# Substitutions in a minibinder against a short-chain dehydrogenase

The site poses two chemical problems: a strand whose backbone needs hydrogen-bond partners, and neighboring helices whose largely nonpolar side chains need covering. It belongs to an NAD(P)-dependent dehydrogenase of the short-subunit alcohol dehydrogenase family, from Pseudomonadota. All structures and binding effects described here were computed, not measured.

Target sequence, possibly a single domain: MAIIFTSTFVGYSFAFPGTAAYAASKAGLIGLTQALAAEYGPQGVRVNAILPGAVDTEMYRGMNDTAESQTFVTGLHALKRVAKPEEIARSALYLASDDSSFVTGTASLVDGGASITRT

Starting 94-residue minibinder: SALAIIREILRALFEAVAALYRAFSRGGGGPFEVTVVVKLDDDDDEEEKEVKKLVKEVAKEAGFPPADDYKDIKRVFKENDKKVVVITFRLRSQ

A model of the two together, with the target as the first chain:
Amino acid sequence: MAIIFTSTFVGYSFAFPGTAAYAASKAGLIGLTQALAAEYGPQGVRVNAILPGAVDTEMYRGMNDTAESQTFVTGLHALKRVAKPEEIARSALYLASDDSSFVTGTASLVDGGASITRT
Amino acid sequence: SALAIIREILRALFEAVAALYRAFSRGGGGPFEVTVVVKLDDDDDEEEKEVKKLVKEVAKEAGFPPADDYKDIKRVFKENDKKVVVITFRLRSQ
């Protein structure tokens, strides 16, 4: 069995003003991941978290409805774009697959380099 | 059993993370989503059906409103005869 939680890079490696409750809740998934991986690992259960950057969803487009806002968000990423939903889904499938059979308790950034880009 | 493990994982999610968001979010905040991906070991519609039932039971036990605070259990992917169940929880600010 494999369990994947979708968290965020916000509250782990990056922060925005006005996101305290969101960031705390999403960061809590990282601690939860570690605890569950330790507890259920003896039963062959792997538990991992994915920490996406910005993803092109209806929620993203609703929150970033101006050209200026979208340029700012895309500029945060080393890749200079937001992720497609399927790019996050592919990372989740890797963690669900036997290709990651020794991977458990991890927090995996899938953020297009946003955590390490200074712009 | 697999269902028993999934039950405890979902309970931990609701009690730790969803409760934290509700406790600290301001009224009128936007939706908060958590996606849980569960790989099942076989392609069995009966196991998927039991997972769906289990999600509703655990959400109710945790004091969350039925259905309105989570979207659905969906079979995301069937590749190499592996079934992946994606559960999306969408918390509304009220």

The binder began with its first strand paired to target residues 2–6 and its first helix lying across target Phe5, Leu29, Leu32 and Leu36. Each trial was made from, and compared with, the best design so far, called the baseline.

## Trial 1: L13Y/S25F/V37T/D69E

Binder Leu13, in the first helix, touched target Phe5 and Leu32, while Ser25 grazed target Ala21. Binder Val37 paired with target Ile4, and Asp69 had no lasting contact. The set was predicted to be helpful and became the baseline.

The pose shifted, binder Tyr13 also reached target Leu29, and Thr37 kept the backbone pairing. The larger ring may have covered the nonpolar patch better, although no substitution was isolated.

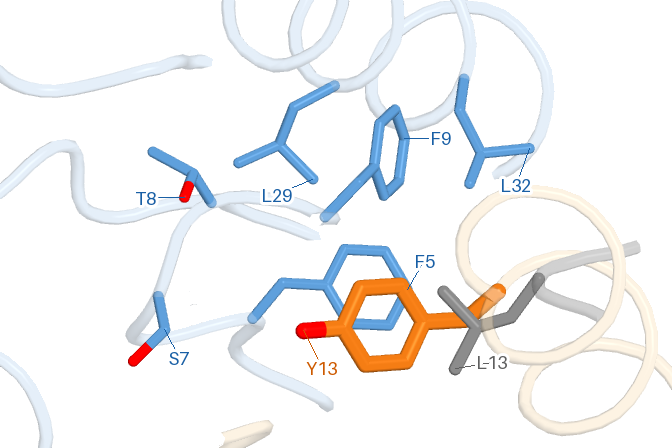
L13Y near target Phe5, Leu29 and Leu32, with the old side chain gray, the new one orange and target residues blue. Each close-up shows one of several predicted models, with close polar atoms joined by dashes; the description keeps to bonds found in a majority of the models.

## Trial 2: V17P/F24Y/Q94F

In the binder, Val17 touched target Phe9, Phe24 touched target Ala20 and Ala21, and Gln94 brushed target Met59. These substitutions were predicted to destabilize the complex strongly and were dropped.

In a shifted pose, binder Pro17 met target Leu29 and Leu32, and Tyr24 met target Ala21 and Tyr22. Proline lacks a backbone NH and may have distorted the first helix.

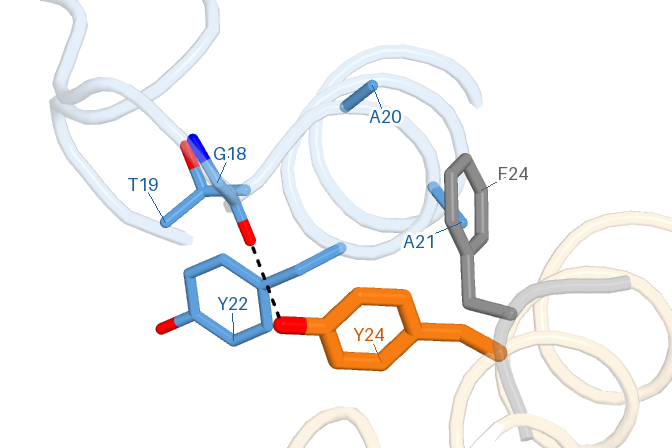
F24Y beside target Ala20, Ala21 and Tyr22.

## Trial 3: A12L/Y13K/L20A

Along the binder helix, Ala12 touched target Leu36, Tyr13 covered the patch around target Phe5, and Leu20 touched target Phe9 and Ser25. The combination was expected to hurt badly and was rejected.

Binder Lys13 kept the same neighbors, Leu12 made only glancing contact, and Ala20 lost its partners. A charge among nonpolar groups and reduced packing were both plausible costs.

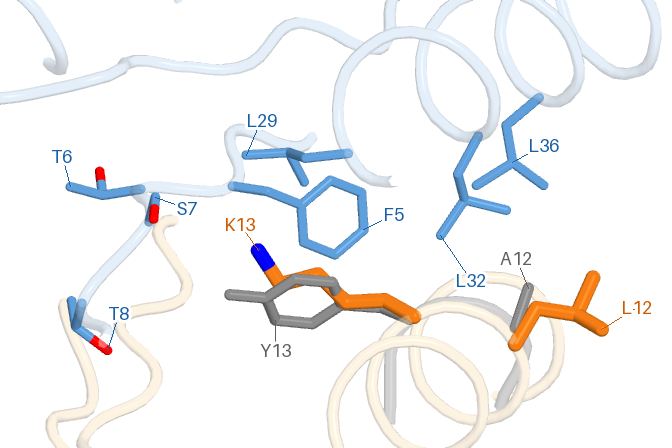
Y13K and A12L with target Phe5, Leu29, Leu32 and Leu36.

## Trial 4: E33L/I73F

Binder Glu33, on the first strand, skimmed target Ser7, Thr8, Val10 and Met59. Binder Ile73, in the third helix, had no steady partner. The pair was predicted to stabilize the complex and was carried forward.

As the pose adjusted, binder Leu33 formed a backbone hydrogen bond with target Thr8 and rested against target Met59. Binder Phe73 reached target Ile88, Ala89 and Ala92. Longer strand pairing, added nonpolar burial or both could explain the gain.

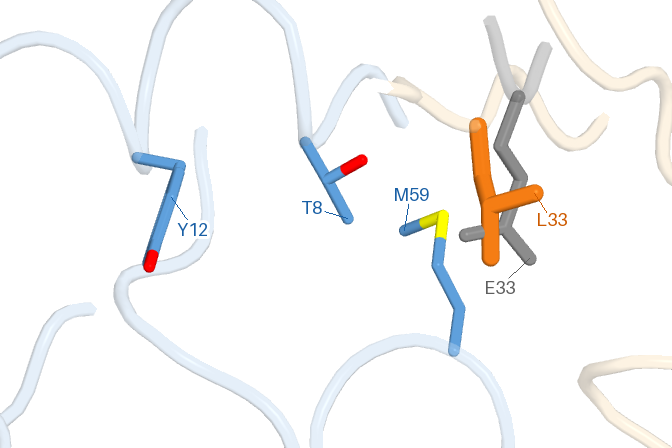
E33L among target Thr8, Tyr12 and Met59.

## Trial 5: I9A/T35L/K39W

Binder Ile9 sat among target Ile3, Phe5, Leu36 and Tyr40. Binder Thr35 and Lys39 paired with target Thr6 and Ala2. This set was predicted to be very harmful, and the baseline stood.

The binder could not be placed reliably, so new contacts were unknown. Alanine may have left a cavity, or the bulkier strand residues may have fitted poorly.

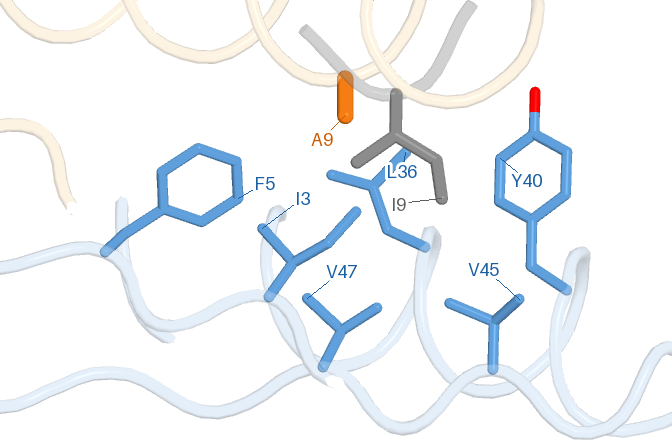
I9A with target Ile3, Phe5, Leu36 and Tyr40.

## Trial 6: A2V/G30M/K82E

Binder Ala2 grazed target Met1. In the binder's loops, Gly30 had no stable contact and Lys82 touched target Leu93. The substitutions were expected to help and entered the baseline.

Binder Met30 lay against target Gly11 and Tyr12, while Val2 and Glu82 kept their predecessors' contacts. The added loop packing was a likely contributor, though it was not tested alone.

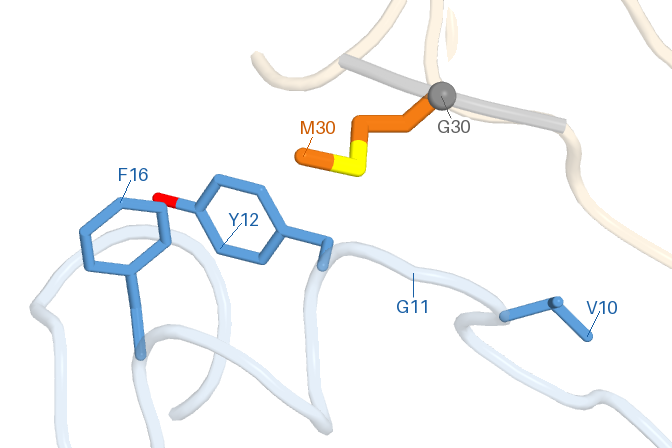
G30M near target Val10, Gly11, Tyr12 and Phe16.

## Trial 7: F32L/T35P/K39F/R75I

Binder Phe32 touched target Thr8 and Phe9, binder Thr35 and Lys39 paired with the target strand, and binder Arg75 formed a salt bridge with target Glu86. The changes were predicted to destabilize the complex severely and were discarded.

No trustworthy pose emerged. Proline may have interrupted the strand pairing, and isoleucine cannot form the salt bridge.

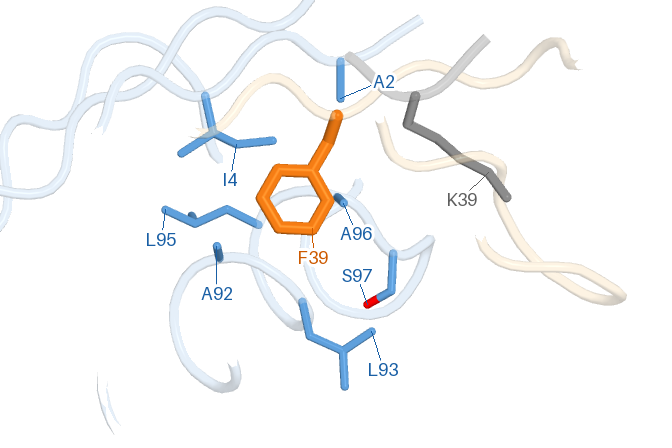
K39F, with the variant laid onto the earlier design's pose, near target Ala2, Ile4 and Ala96.

## Trial 8: I6E/A12V/F32Y/V76A

Binder Ile6 touched target Met1, Ala12 touched target Leu36, and Phe32 touched target Thr8 and Phe9. Binder Val76 met target Glu86, Ala89 and Arg90. Expected to hurt considerably, the set was not kept.

Binder Glu6 and Val12 retained their partners, but Tyr32 traded its packing for a hydrogen bond to target Ser25. Binder Ala76 reached only target Pro85 and Glu86. Poorer nonpolar coverage may have been responsible.

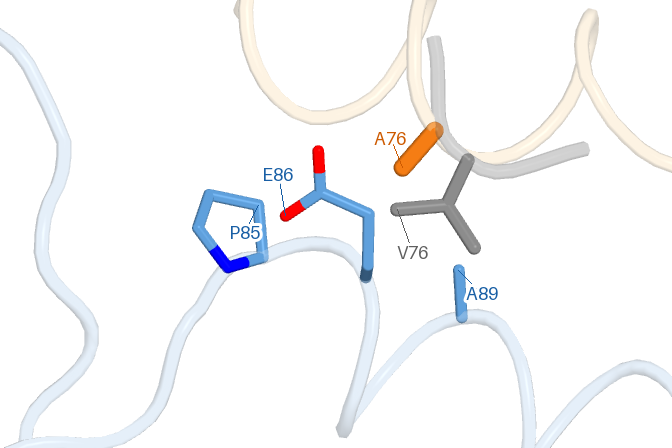
V76A, with the old binder laid onto the new pose, beside target Pro85, Glu86 and Ala89.

## Trial 9: E8P/P31K

Binder Glu8, in the first helix, brushed target Tyr40, and loop residue Pro31 touched target Val10, Met59 and Met63. The pair was predicted to be harmless but offered no gain, so the baseline remained.

Binder Pro8 rested on target Tyr40. Binder Lys31 kept both methionine contacts, probably through its aliphatic stem, and made a backbone hydrogen bond with target Val10.

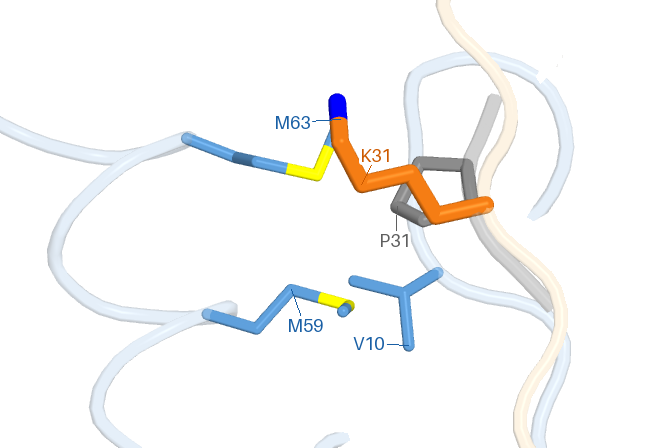
P31K with target Val10, Met59 and Met63.

## Trial 10: I5L/F32M

Binder Ile5 touched target Tyr40 and Gln43, and Phe32 touched target Thr8 and Phe9. These exchanges were expected neither to help nor to hurt and were not adopted.

Both replacements kept those partners, and binder Met32 added target Ser7. Similar nonpolar bulk apparently sufficed.

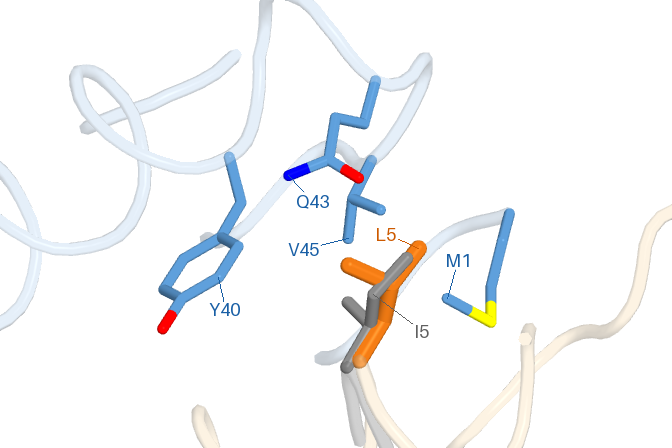
I5L near target Tyr40, Gln43 and Val45.

## Trial 11: L10Q/F24L/P31R/E82F

Binder Leu10 touched target Phe5, and Phe24 touched target Ala21 and Ala24. Binder Pro31 met target Val10, Met59 and Met63, and Glu82 met target Leu93. Predicted stability was about the same, leaving the baseline in place.

Binder Gln10 kept its partner, Leu24 met target Ala24 and Ser25, and Arg31 behaved like the earlier lysine. Binder Phe82 added target Ala96 and Ser97. The contacts did not explain why this extra packing brought no gain.

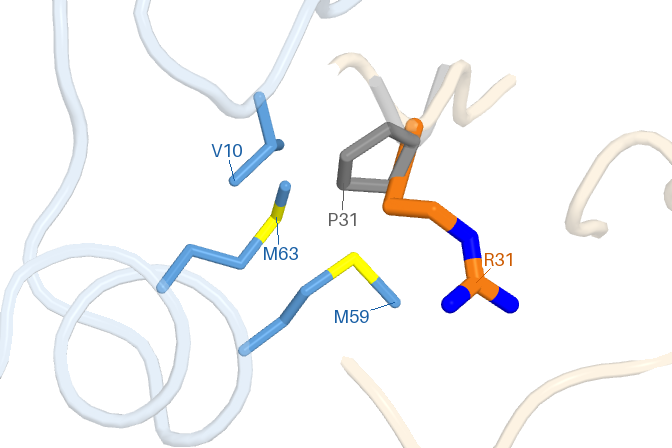
P31R beside target Val10, Met59 and Met63.

## Trial 12: A12L/R90E

Binder Ala12 touched target Leu36, and Arg90, on the binder's second strand, touched target Met59. The pair was predicted to be highly harmful and was set aside.

Binder Leu12 still met target Leu36, but Glu90 lost contact. Crowding by leucine, loss of arginine's reach or the charge reversal could have contributed.

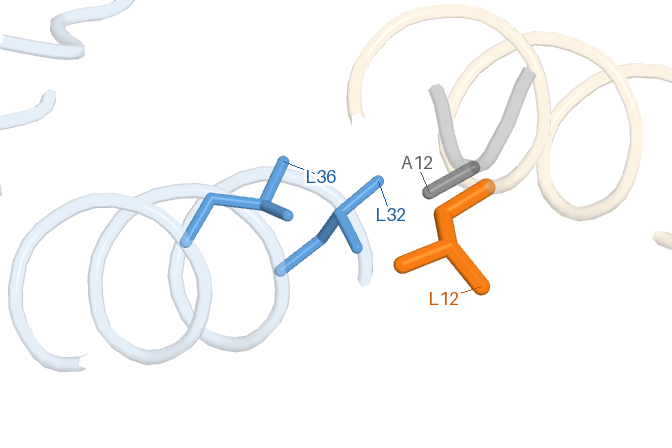
A12L with target Leu32 and Leu36.

## Trial 13: E8P/A12T/P31K

This trial repeated the substitutions of trial 9, near target Tyr40 and Met59, and also replaced binder Ala12, which touched target Leu36. The set was predicted to be harmless, without displacing the baseline.

Binder Thr12 kept that contact, and Lys31 again bonded to the backbone of target Val10. Comparison with trial 9 suggested that position 12 had room for threonine.

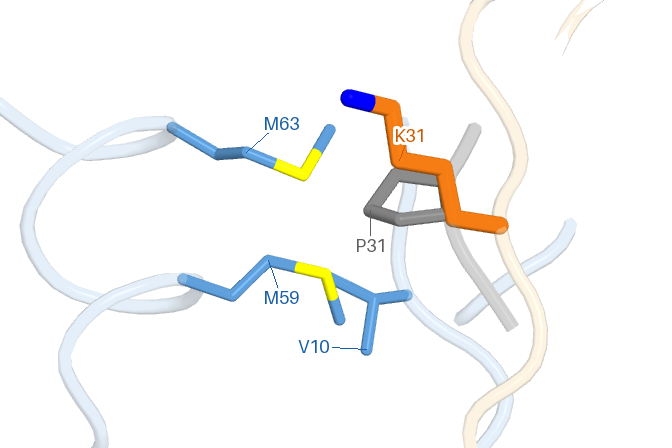
P31K against target Val10, Met59 and Met63.

## Trial 14: I9M/L33Y/L40M

Binder Ile9 touched target Ile3, Phe5 and Tyr40. On the binder strand, Leu33 touched target Thr8, Val10 and Met59, and Leu40 touched target Met1. The variant was expected to hurt greatly and was rejected.

Binder Met9 added target Leu36, Tyr33 kept its backbone bond but lost target Val10, and Met40 lost contact. Side-chain shape may have mattered as well as hydrophobicity.

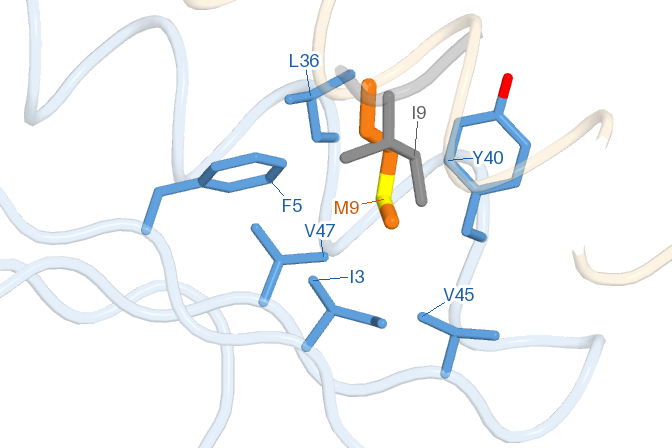
I9M among target Ile3, Phe5, Leu36 and Tyr40.

## Trial 15: M30I/F32P/K39V/F73E

Binder Met30 and Phe32 covered target Thr8, Phe9, Gly11 and Tyr12. Binder Lys39 paired with target Ala2, and Phe73 touched target Ile88, Ala89 and Ala92. The set was predicted to destabilize the complex markedly and was dropped.

The pose moved, and only Val39 of the new binder residues stayed in contact, preserving its backbone bond. Uncovering two largely nonpolar patches probably explained the loss.

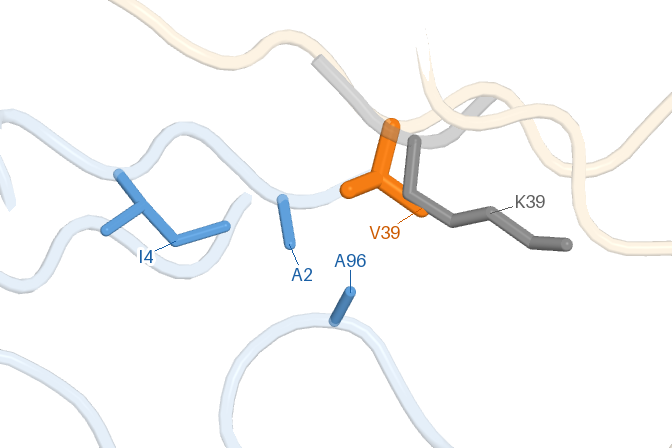
K39V near target Ala2, Ile4 and Ala96.

## Trial 16: V36D/T37A

Binder Val36 touched target Phe5, while Thr37 paired with and leaned against target Ile4. These substitutions were predicted to be very harmful and were not retained.

The modelled placement was too uncertain to assign contacts. Aspartate, charged and a poor strand former, probably suited neither the phenyl ring nor the pairing.

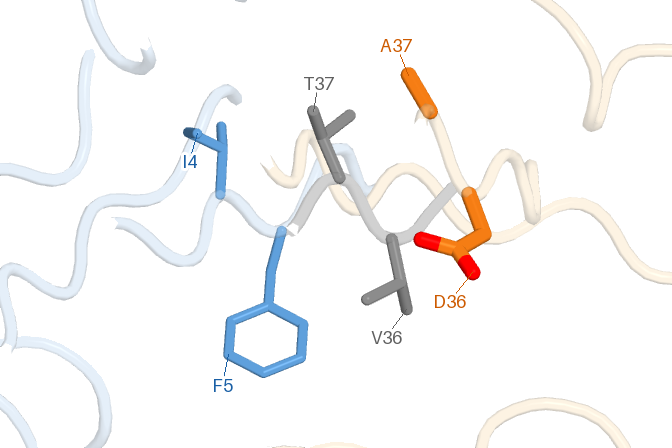
T37A and V36D, with the variant laid onto the earlier design's pose, beside target Ile4 and Phe5.

## The resulting design

The best design came from trial 6 and carried A2V/L13Y/S25F/G30M/E33L/V37T/D69E/I73F/K82E. Together, these substitutions were predicted to stabilize the complex greatly relative to the start.

Final sequence: SVLAIIREILRAYFEAVAALYRAFFRGGGMPFLVTVTVKLDDDDDEEEKEVKKLVKEVAKEAGFPPADEYKDFKRVFKENDEKVVVITFRLRSQ

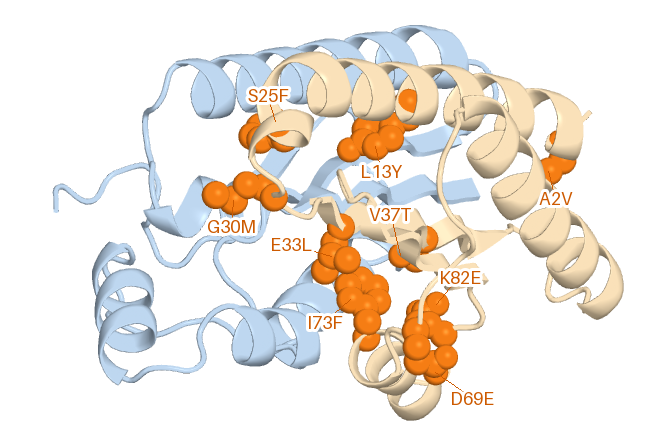
The whole final complex, with the target pale blue, the binder pale orange and side chains that differ from the start as orange spheres.

## What this target wants from a binder

The predictions favored a strand that paired binder positions 33, 35, 37 and 39 with target Thr8, Thr6, Ile4 and Ala2. Nonpolar side chains accompanied this pairing: phenylalanine or methionine at binder position 32, leucine at 33 and 40, and valine at 36.

On the first helix, they favored binder Ile9, Tyr13 and Leu20 over the patch spanning target Ile3, Phe5, Leu29 and Leu32, with alanine or threonine at binder position 12. The preferred design also set binder Phe25 and Met30 against target Tyr12, and binder Phe73 and Val76 against the helix around target Ala89. Binder position 31 accepted long basic residues.

The disfavored sets put proline in the pairing strand, placed charges at binder positions 13, 36 or 73, put leucine at 12, or trimmed 9, 20 or 76 to alanine. Each came with other substitutions, so these remain inferred risks.